A tryptophan set in a helix among acidic residues is the landmark of this site on a bacterial antitoxin Xre/MbcA/ParS-like toxin-binding domain-containing protein. The binder is an antibody Fv. All structures and binding outcomes here are computed predictions, not laboratory measurements.

Target: MPGAVADRLDSIKQHAGIRGREIAQLLDTTPQTVSRWQQGHVDPQPSKLQNLLTLEWLTDQLAEFFPPDQARLWLFAPHRLLGGDTPAARIQQGKHQDVLALIDQLRDGAFV

Starting design: VH: EVQLVESGAEVKKPGSSVKVSCKASGGIFSKAVISWVRQAPGQGLEWMGRIYAGDGTTRYAQKFQGRVTITADESTSTAYMELSSLRSEDTAVYYCARSISPYKPATLAYWGQGTTVTVSS VL: QSALTQPASVSGSLGQSVTISCTGTSSLIGAYNPVSWYQQHPGKAPNLMIYDSIRQPGVSNRFSGSKSGNTASLTISGLQAEDEADYYCSSSDSSDNPVFGGGTKLTVL

Backbone model:
Amino acid sequence: MPGAVADRLDSIKQHAGIRGREIAQLLDTTPQTVSRWQQGHVDPQPSKLQNLLTLEWLTDQLAEFFPPDQARLWLFAPHRLLGGDTPAARIQQGKHQDVLALIDQLRDGAFV
Amino acid sequence: EVQLVESGAEVKKPGSSVKVSCKASGGIFSKAVISWVRQAPGQGLEWMGRIYAGDGTTRYAQKFQGRVTITADESTSTAYMELSSLRSEDTAVYYCARSISPYKPATLAYWGQGTTVTVSS
Amino acid sequence: QSALTQPASVSGSLGQSVTISCTGTSSLIGAYNPVSWYQQHPGKAPNLMIYDSIRQPGVSNRFSGSKSGNTASLTISGLQAEDEADYYCSSSDSSDNPVFGGGTKLTVL
């Protein structure tokens, strides 16, 4: 169990080029909490675990199209189809479906 | 949109082989993981194996090891599944499916229309 | 005799809600092992609807996925005639190979 959470955090960091502070921001928690999850000292609450699995699922898909540094830029850059919001802002708001729709358009070859 | 188009229906005799093609469009084929899943009439889904299109690495379900060969041709964006030594119980619809990502190979997001293979004497 | 157990059939009336269960071992259905749900209409390919609790793009919010213990659940609210289909749960084994449930036929009354 602790290793499973740490592995998922490592995957997110590697695929989206983000660090624990940014993961904490995206999951509406603190960098200290993310560090304790990474170390296996505390388990995520069920709602946070659900959001962590969702974030991993998003970053795994994004990694098809971008190397880590570009994935990070994509997440934190304003986007026209989001009305000027960033994908990261939509993730923080729990609007993961908006970000999934953008990723799906990348698969169609559309610039997003 | 990712789309997978399979080859047409096949009627085969016992002891022969069948090779089904799966042409992909959308996404990046060298990042694709293509699985083959079959479904016998009135039955559930049975995973047969997969290929990582970028490097040709394959994984086969133990039940099909030795009878199934999965290949991919990046230049045509096409995956193939060949099943040998056919028996009547191999009568099924054969689907190709692309995983949501190479990091979640077991989650099959995009499916071909299916290829009916009938094995009868 | 799938390692993931689903009821063979469930039914519900138009406009009501129905829940389809999927039970397995903790290694197949646990807090850290996501469960996917597929919908299959007769004569059609399966269609990925849900990854754990996240709907695929275009999937109605009438569909929701949840887990408790070693049981995953697909809940369909506001049942419509087109929801009549076969539904499969799936998870990954320790080798990242998919494991499918036996399927549930949903009848809309």

Numbering is sequential along each chain. Binder residues are marked VH or VL, and unmarked residues are the target's. Each design mutates the incumbent, the best design so far.

## Design 1

Problem: VH I28, in CDR-H1, rests against F65 and hydrogen-bonds to E64 through its backbone. What does VH I28N do?

Solution: The design is predicted to bind much more weakly and is dropped. No reliable pose emerges. Polar asparagine is probably a poor partner for the phenylalanine ring.

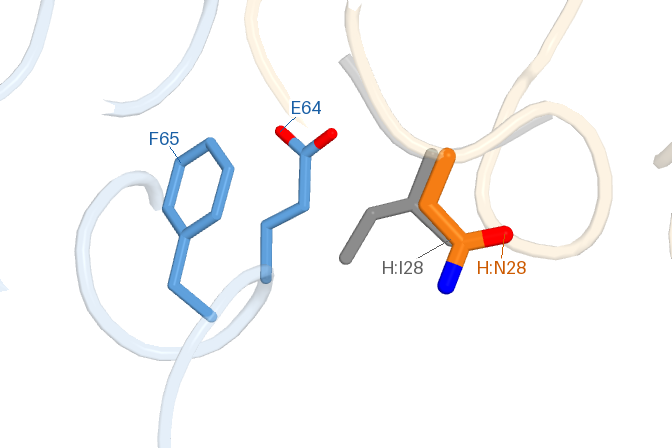
VH I28N near E64 and F65, with the old side chain gray, the new one orange and target residues blue. These views use one predicted model apiece and draw its polar contacts as dashes; only those that persist from model to model count as bonds in the text.

## Design 2

Problem: VH G27 shares a backbone-to-backbone hydrogen bond with R107. How does VH G27E fare?

Solution: It is predicted to bind far more weakly, so glycine stays. The complex cannot be modelled confidently. The loop may need glycine's small size or backbone freedom.

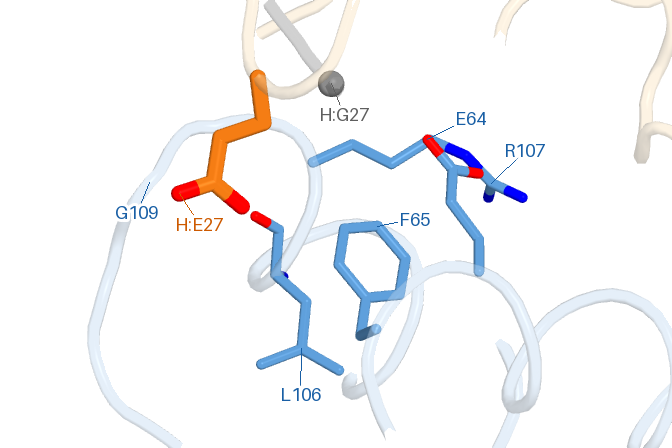
VH G27E beside E64, F65 and R107.

## Design 3

Problem: VH I28 touches E64 and F65, VH K31 touches E64, VH S101 touches D60, and VH Y110 lies against R107, hydrogen-bonding to it. What follows from VH I28Y, VH K31R, VH S101N and VH Y110R?

Solution: The incumbent stands, as this design is predicted to bind much more weakly. VH Y28 still meets F65, while VH R31 and VH N101 bond to the target's backbone. However, VH R110 only grazes R107, and VH I100 loses its bond to that residue. Repulsion between the arginines may contribute.

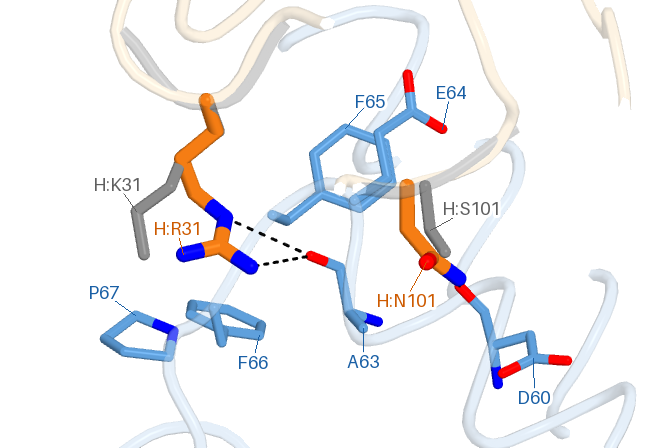
VH K31R and VH S101N near D60, A63 and E64.

## Design 4

Problem: VH R98, in CDR-H3, forms a salt bridge with E64. What is the effect of VH R98N?

Solution: With asparagine, the Fv is predicted to bind far more weakly, and arginine is retained. The pose is uncertain, but a short, neutral side chain presumably cannot replace the charge pair.

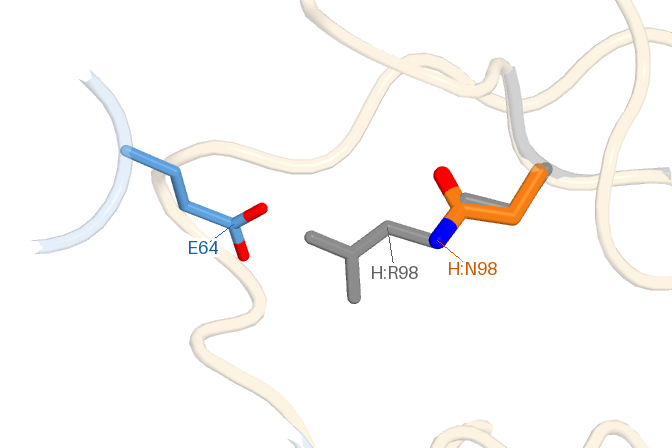
VH R98N opposite E64.

## Design 5

Problem: VH G27, VL Y32 and VL R55 make backbone hydrogen bonds to R107, R8 and Q97, respectively. VL Y32 also covers M1, A4, V5 and L49, and VL Q56 brushes W57. What do VH G27Q, VL Y32W, VL R55N and VL Q56Y do together?

Solution: The combination is predicted to bind much more weakly and is discarded. It yields no trustworthy pose. Losing the glycine could suffice, as Design 2 suggests, but no mutation is isolated.

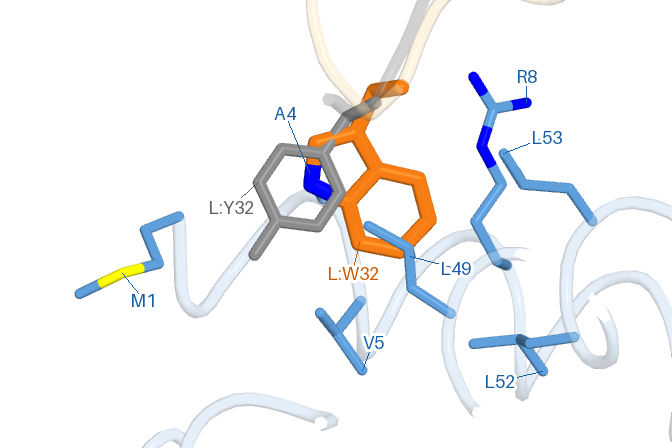
VL Y32W among M1, A4, V5, R8 and L49.

## Design 6

Problem: VH K31 touches E64, VH Y103 leans on H15 and D60, VL A31 skims L49 and L53, and VL S53 hydrogen-bonds to Q50. What comes of VH K31R, VH Y103T, VL A31G and VL S53T?

Solution: This design is predicted to bind more weakly, leaving the incumbent in place. New hydrogen bonds reach D60, A63 and E64, but VH V2, VH G27 and VH I100 all lose interactions with R107. Those losses may outweigh the gains.

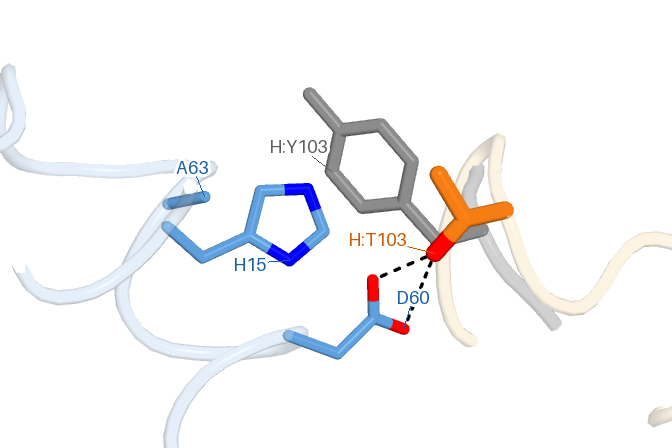
VH Y103T near H15, D60 and A63.

## Design 7

Problem: VH K104 forms salt bridges with E56 and D60 but lies near the like-charged R8. How does VH K104S change binding?

Solution: The mutant is predicted to bind far more weakly, so lysine remains. No dependable pose is found. The salt bridges likely matter more than any repulsion from R8.

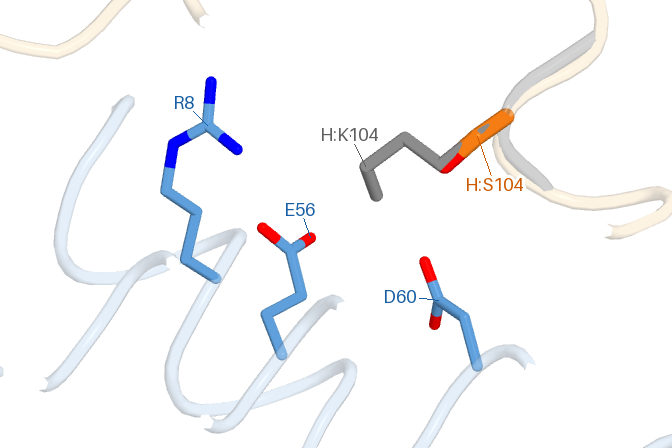
VH K104S with R8, E56 and D60.

## Design 8

Problem: VH I28 meets E64 and F65, VH K104 pairs with E56 and D60, VL S53 bonds to Q50, and VL P57 sits against L100 and D104. What happens with VH I28T, VH K104Q, VL S53D and VL P57N?

Solution: None is kept, because the design is predicted to bind much more weakly. Its placement is unresolved. Removing the lysine's charge and two nonpolar side chains plausibly contributes.

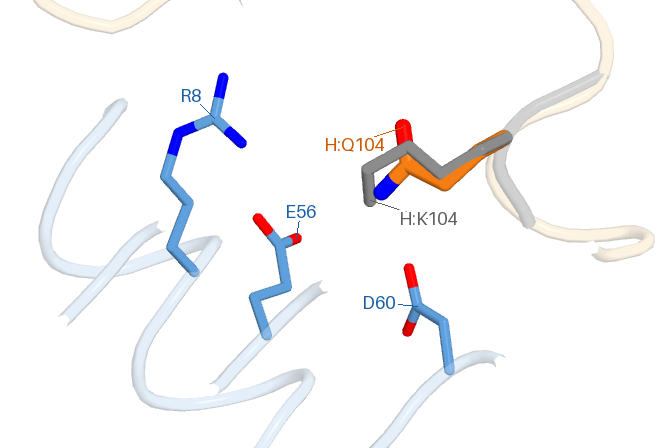
VH K104Q with R8, E56 and D60.

## Design 9

Problem: VH Y103 contacts H15 and D60, VH Y110 bonds to R107, VL Y32 covers the nonpolar patch around A4, and VL S53 bonds to Q50. What do VH Y103H, VH Y110W, VL Y32M and VL S53G do?

Solution: The design is predicted to bind more tightly and becomes the incumbent. VH H103 adds a hydrogen bond to H15, VH W110 lies against R107, and VL M32 against A4 and R8. VH K104 no longer crowds R8, and VH K31 and VH S101 gain bonds to E64 and D60. These gains may offset hydrogen bonds lost at Q50 and R107, though no single mutation can be credited.

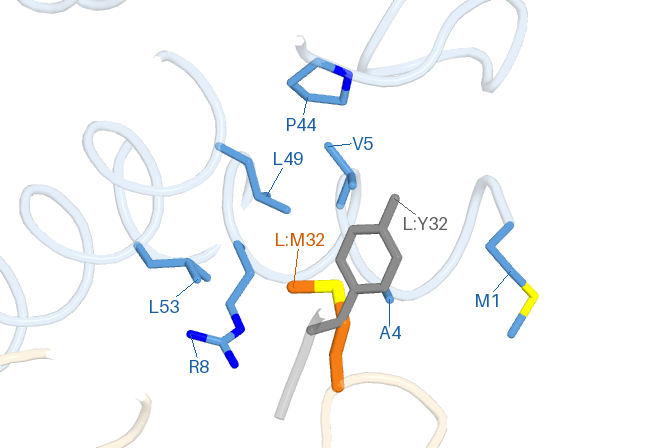
VL Y32M among M1, A4, V5, R8 and L49.

## Design 10

Problem: VH H103 touches H15 and D60, VH K104 pairs with E56 and D60, VH W110 meets R107, and VL M32 meets A4 and R8. How do VH H103T, VH K104R, VH W110Y and VL M32Y fare?

Solution: Together they give a design predicted to bind far more weakly, which is set aside. VH R104 keeps the salt bridges but approaches R8, VH T103 bonds to D60 but leaves H15, and the tyrosines recover their earlier contacts. Repulsion and the lost H15 contact are possible causes.

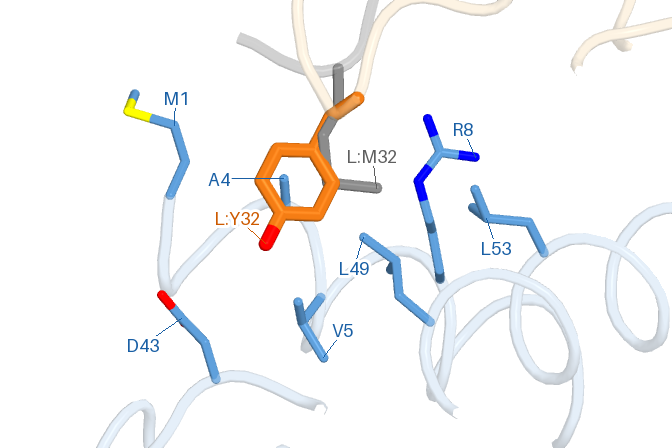
VL M32Y among M1, A4, V5, R8 and L49.

## Design 11

Problem: VL Y51, a framework residue, presses against W57. What does VL Y51T do?

Solution: With threonine, the Fv is predicted to bind more tightly, making it the new incumbent. VL T51 still touches W57, while VH T107 ceases to. The contacts do not explain the gain, although a smaller residue might ease crowding.

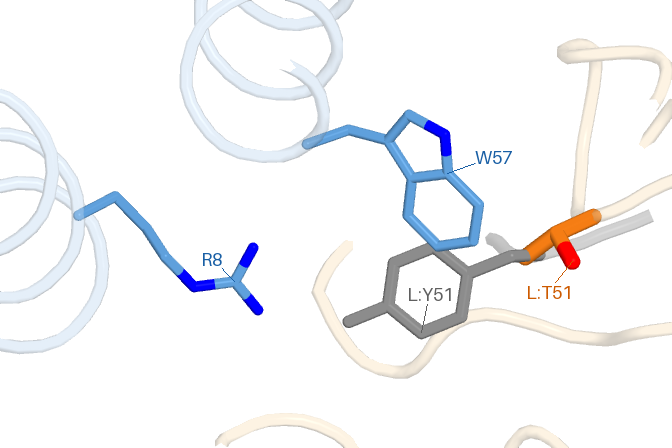
VL Y51T near W57 and R8.

## Design 12

Problem: VL M32, in CDR-L1, now contacts A4, V5, R8, L49 and L53, with a backbone bond to R8. What about VL M32H?

Solution: Methionine stays, since the mutant is predicted to bind more weakly. Histidine bonds to M1's backbone and touches M1 and A4, but gives up the other contacts. A rigid, polar ring seems ill suited to this largely hydrophobic patch.

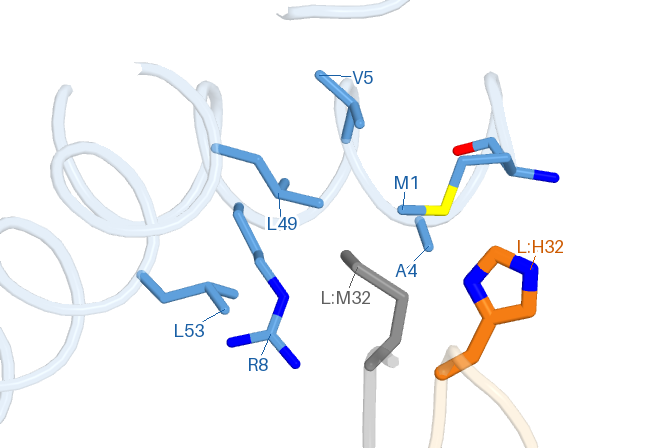
VL M32H with M1, A4, R8, L49 and L53.

## Design 13

Problem: VH I28 contacts E64 and F65, VH K104 contacts E56, W57 and D60, and VH W110 contacts R107. VL N33 has no consistent partner. What results from VH I28N, VH K104R, VH W110Y and VL N33S?

Solution: The design is predicted to bind much more weakly, and the incumbent holds. No convincing pose appears. VH I28N is a suspect given Design 1, though the others may contribute.

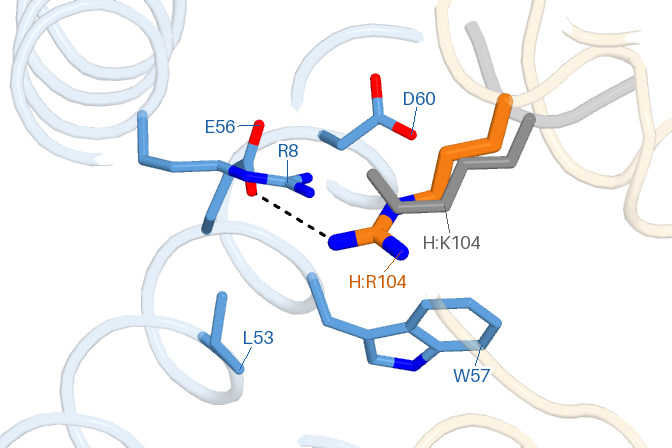
VH K104R near R8, E56, W57 and D60.

## Design 14

Problem: VL M32 spans A4, V5, R8, L49 and L53. How does VL M32L compare?

Solution: It is predicted to bind about as tightly, and the incumbent is unchanged. Leucine keeps the backbone bond to R8 and touches M1, A4, L49 and L53, suggesting that either flexible hydrophobic side chain serves.

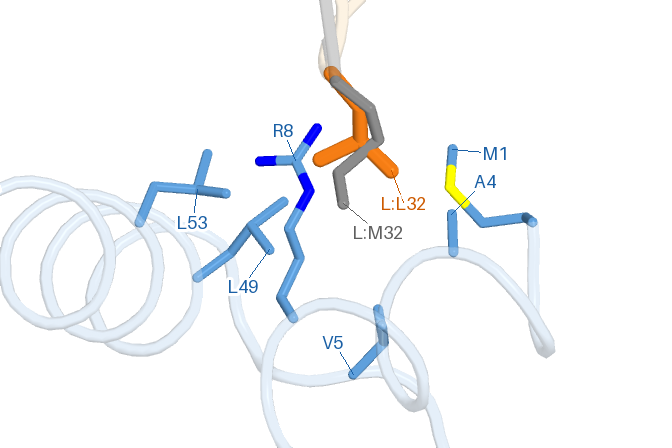
VL M32L with M1, A4, R8, L49 and L53.

## Design 15

Problem: VH R98 pairs with E64. In CDR-L2, VL I54 touches T54 and W57, VL R55's backbone bonds to Q97, and VL P57 touches L100 and D104. What do VH R98H, VL I54W, VL R55V and VL P57K do?

Solution: The result is predicted to bind more weakly and is not adopted. VL W54 extends to L53 and H96, VL V55 keeps the Q97 bond, and VL K57 forms a salt bridge with D108. These apparently cannot make up for losing the E64 salt bridge and the backbone bonds of VH G27 and VH I28.

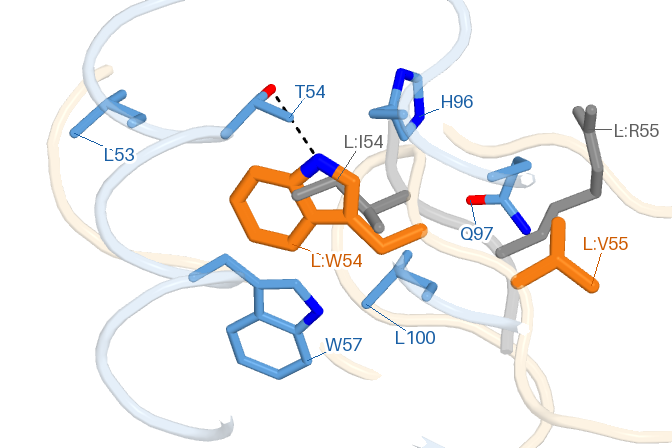
VL I54W and VL R55V near T54, W57, H96 and Q97.

## What the site favors

The best overall is Design 11, carrying VH Y103H, VH Y110W, VL Y32M, VL Y51T and VL S53G. It is predicted to bind much more tightly than the starting design.

Final design: VH: EVQLVESGAEVKKPGSSVKVSCKASGGIFSKAVISWVRQAPGQGLEWMGRIYAGDGTTRYAQKFQGRVTITADESTSTAYMELSSLRSEDTAVYYCARSISPHKPATLAWWGQGTTVTVSS VL: QSALTQPASVSGSLGQSVTISCTGTSSLIGAMNPVSWYQQHPGKAPNLMITDGIRQPGVSNRFSGSKSGNTASLTISGLQAEDEADYYCSSSDSSDNPVFGGGTKLTVL

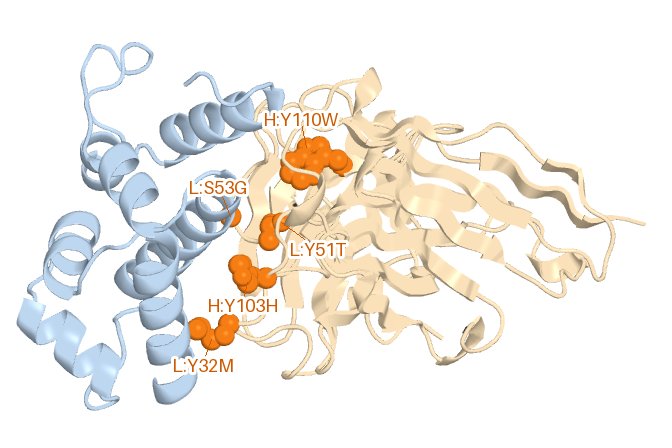
The final complex, with the target pale blue, the binder pale orange and the mutated side chains as orange spheres.

The predictions favor positive charges facing the acidic helix: arginine at VH 98 for E64, and lysine at VH 104 for E56 and D60. They also favor glycine at VH 27 beside R107, hydrophobic isoleucine at VH 28 against F65, methionine or leucine at VL 32, and threonine over tyrosine at VL 51 beside W57. Histidine at VH 103, tryptophan at VH 110 and glycine at VL 53 have support only in combination.

The changes to avoid, on these predictions, are neutralizing VH R98 or VH K104, adding a side chain at VH 27, and placing polar residues at VH 28 or VL 32. Extra contacts elsewhere are not expected to compensate for loosening the hold on E64 or R107.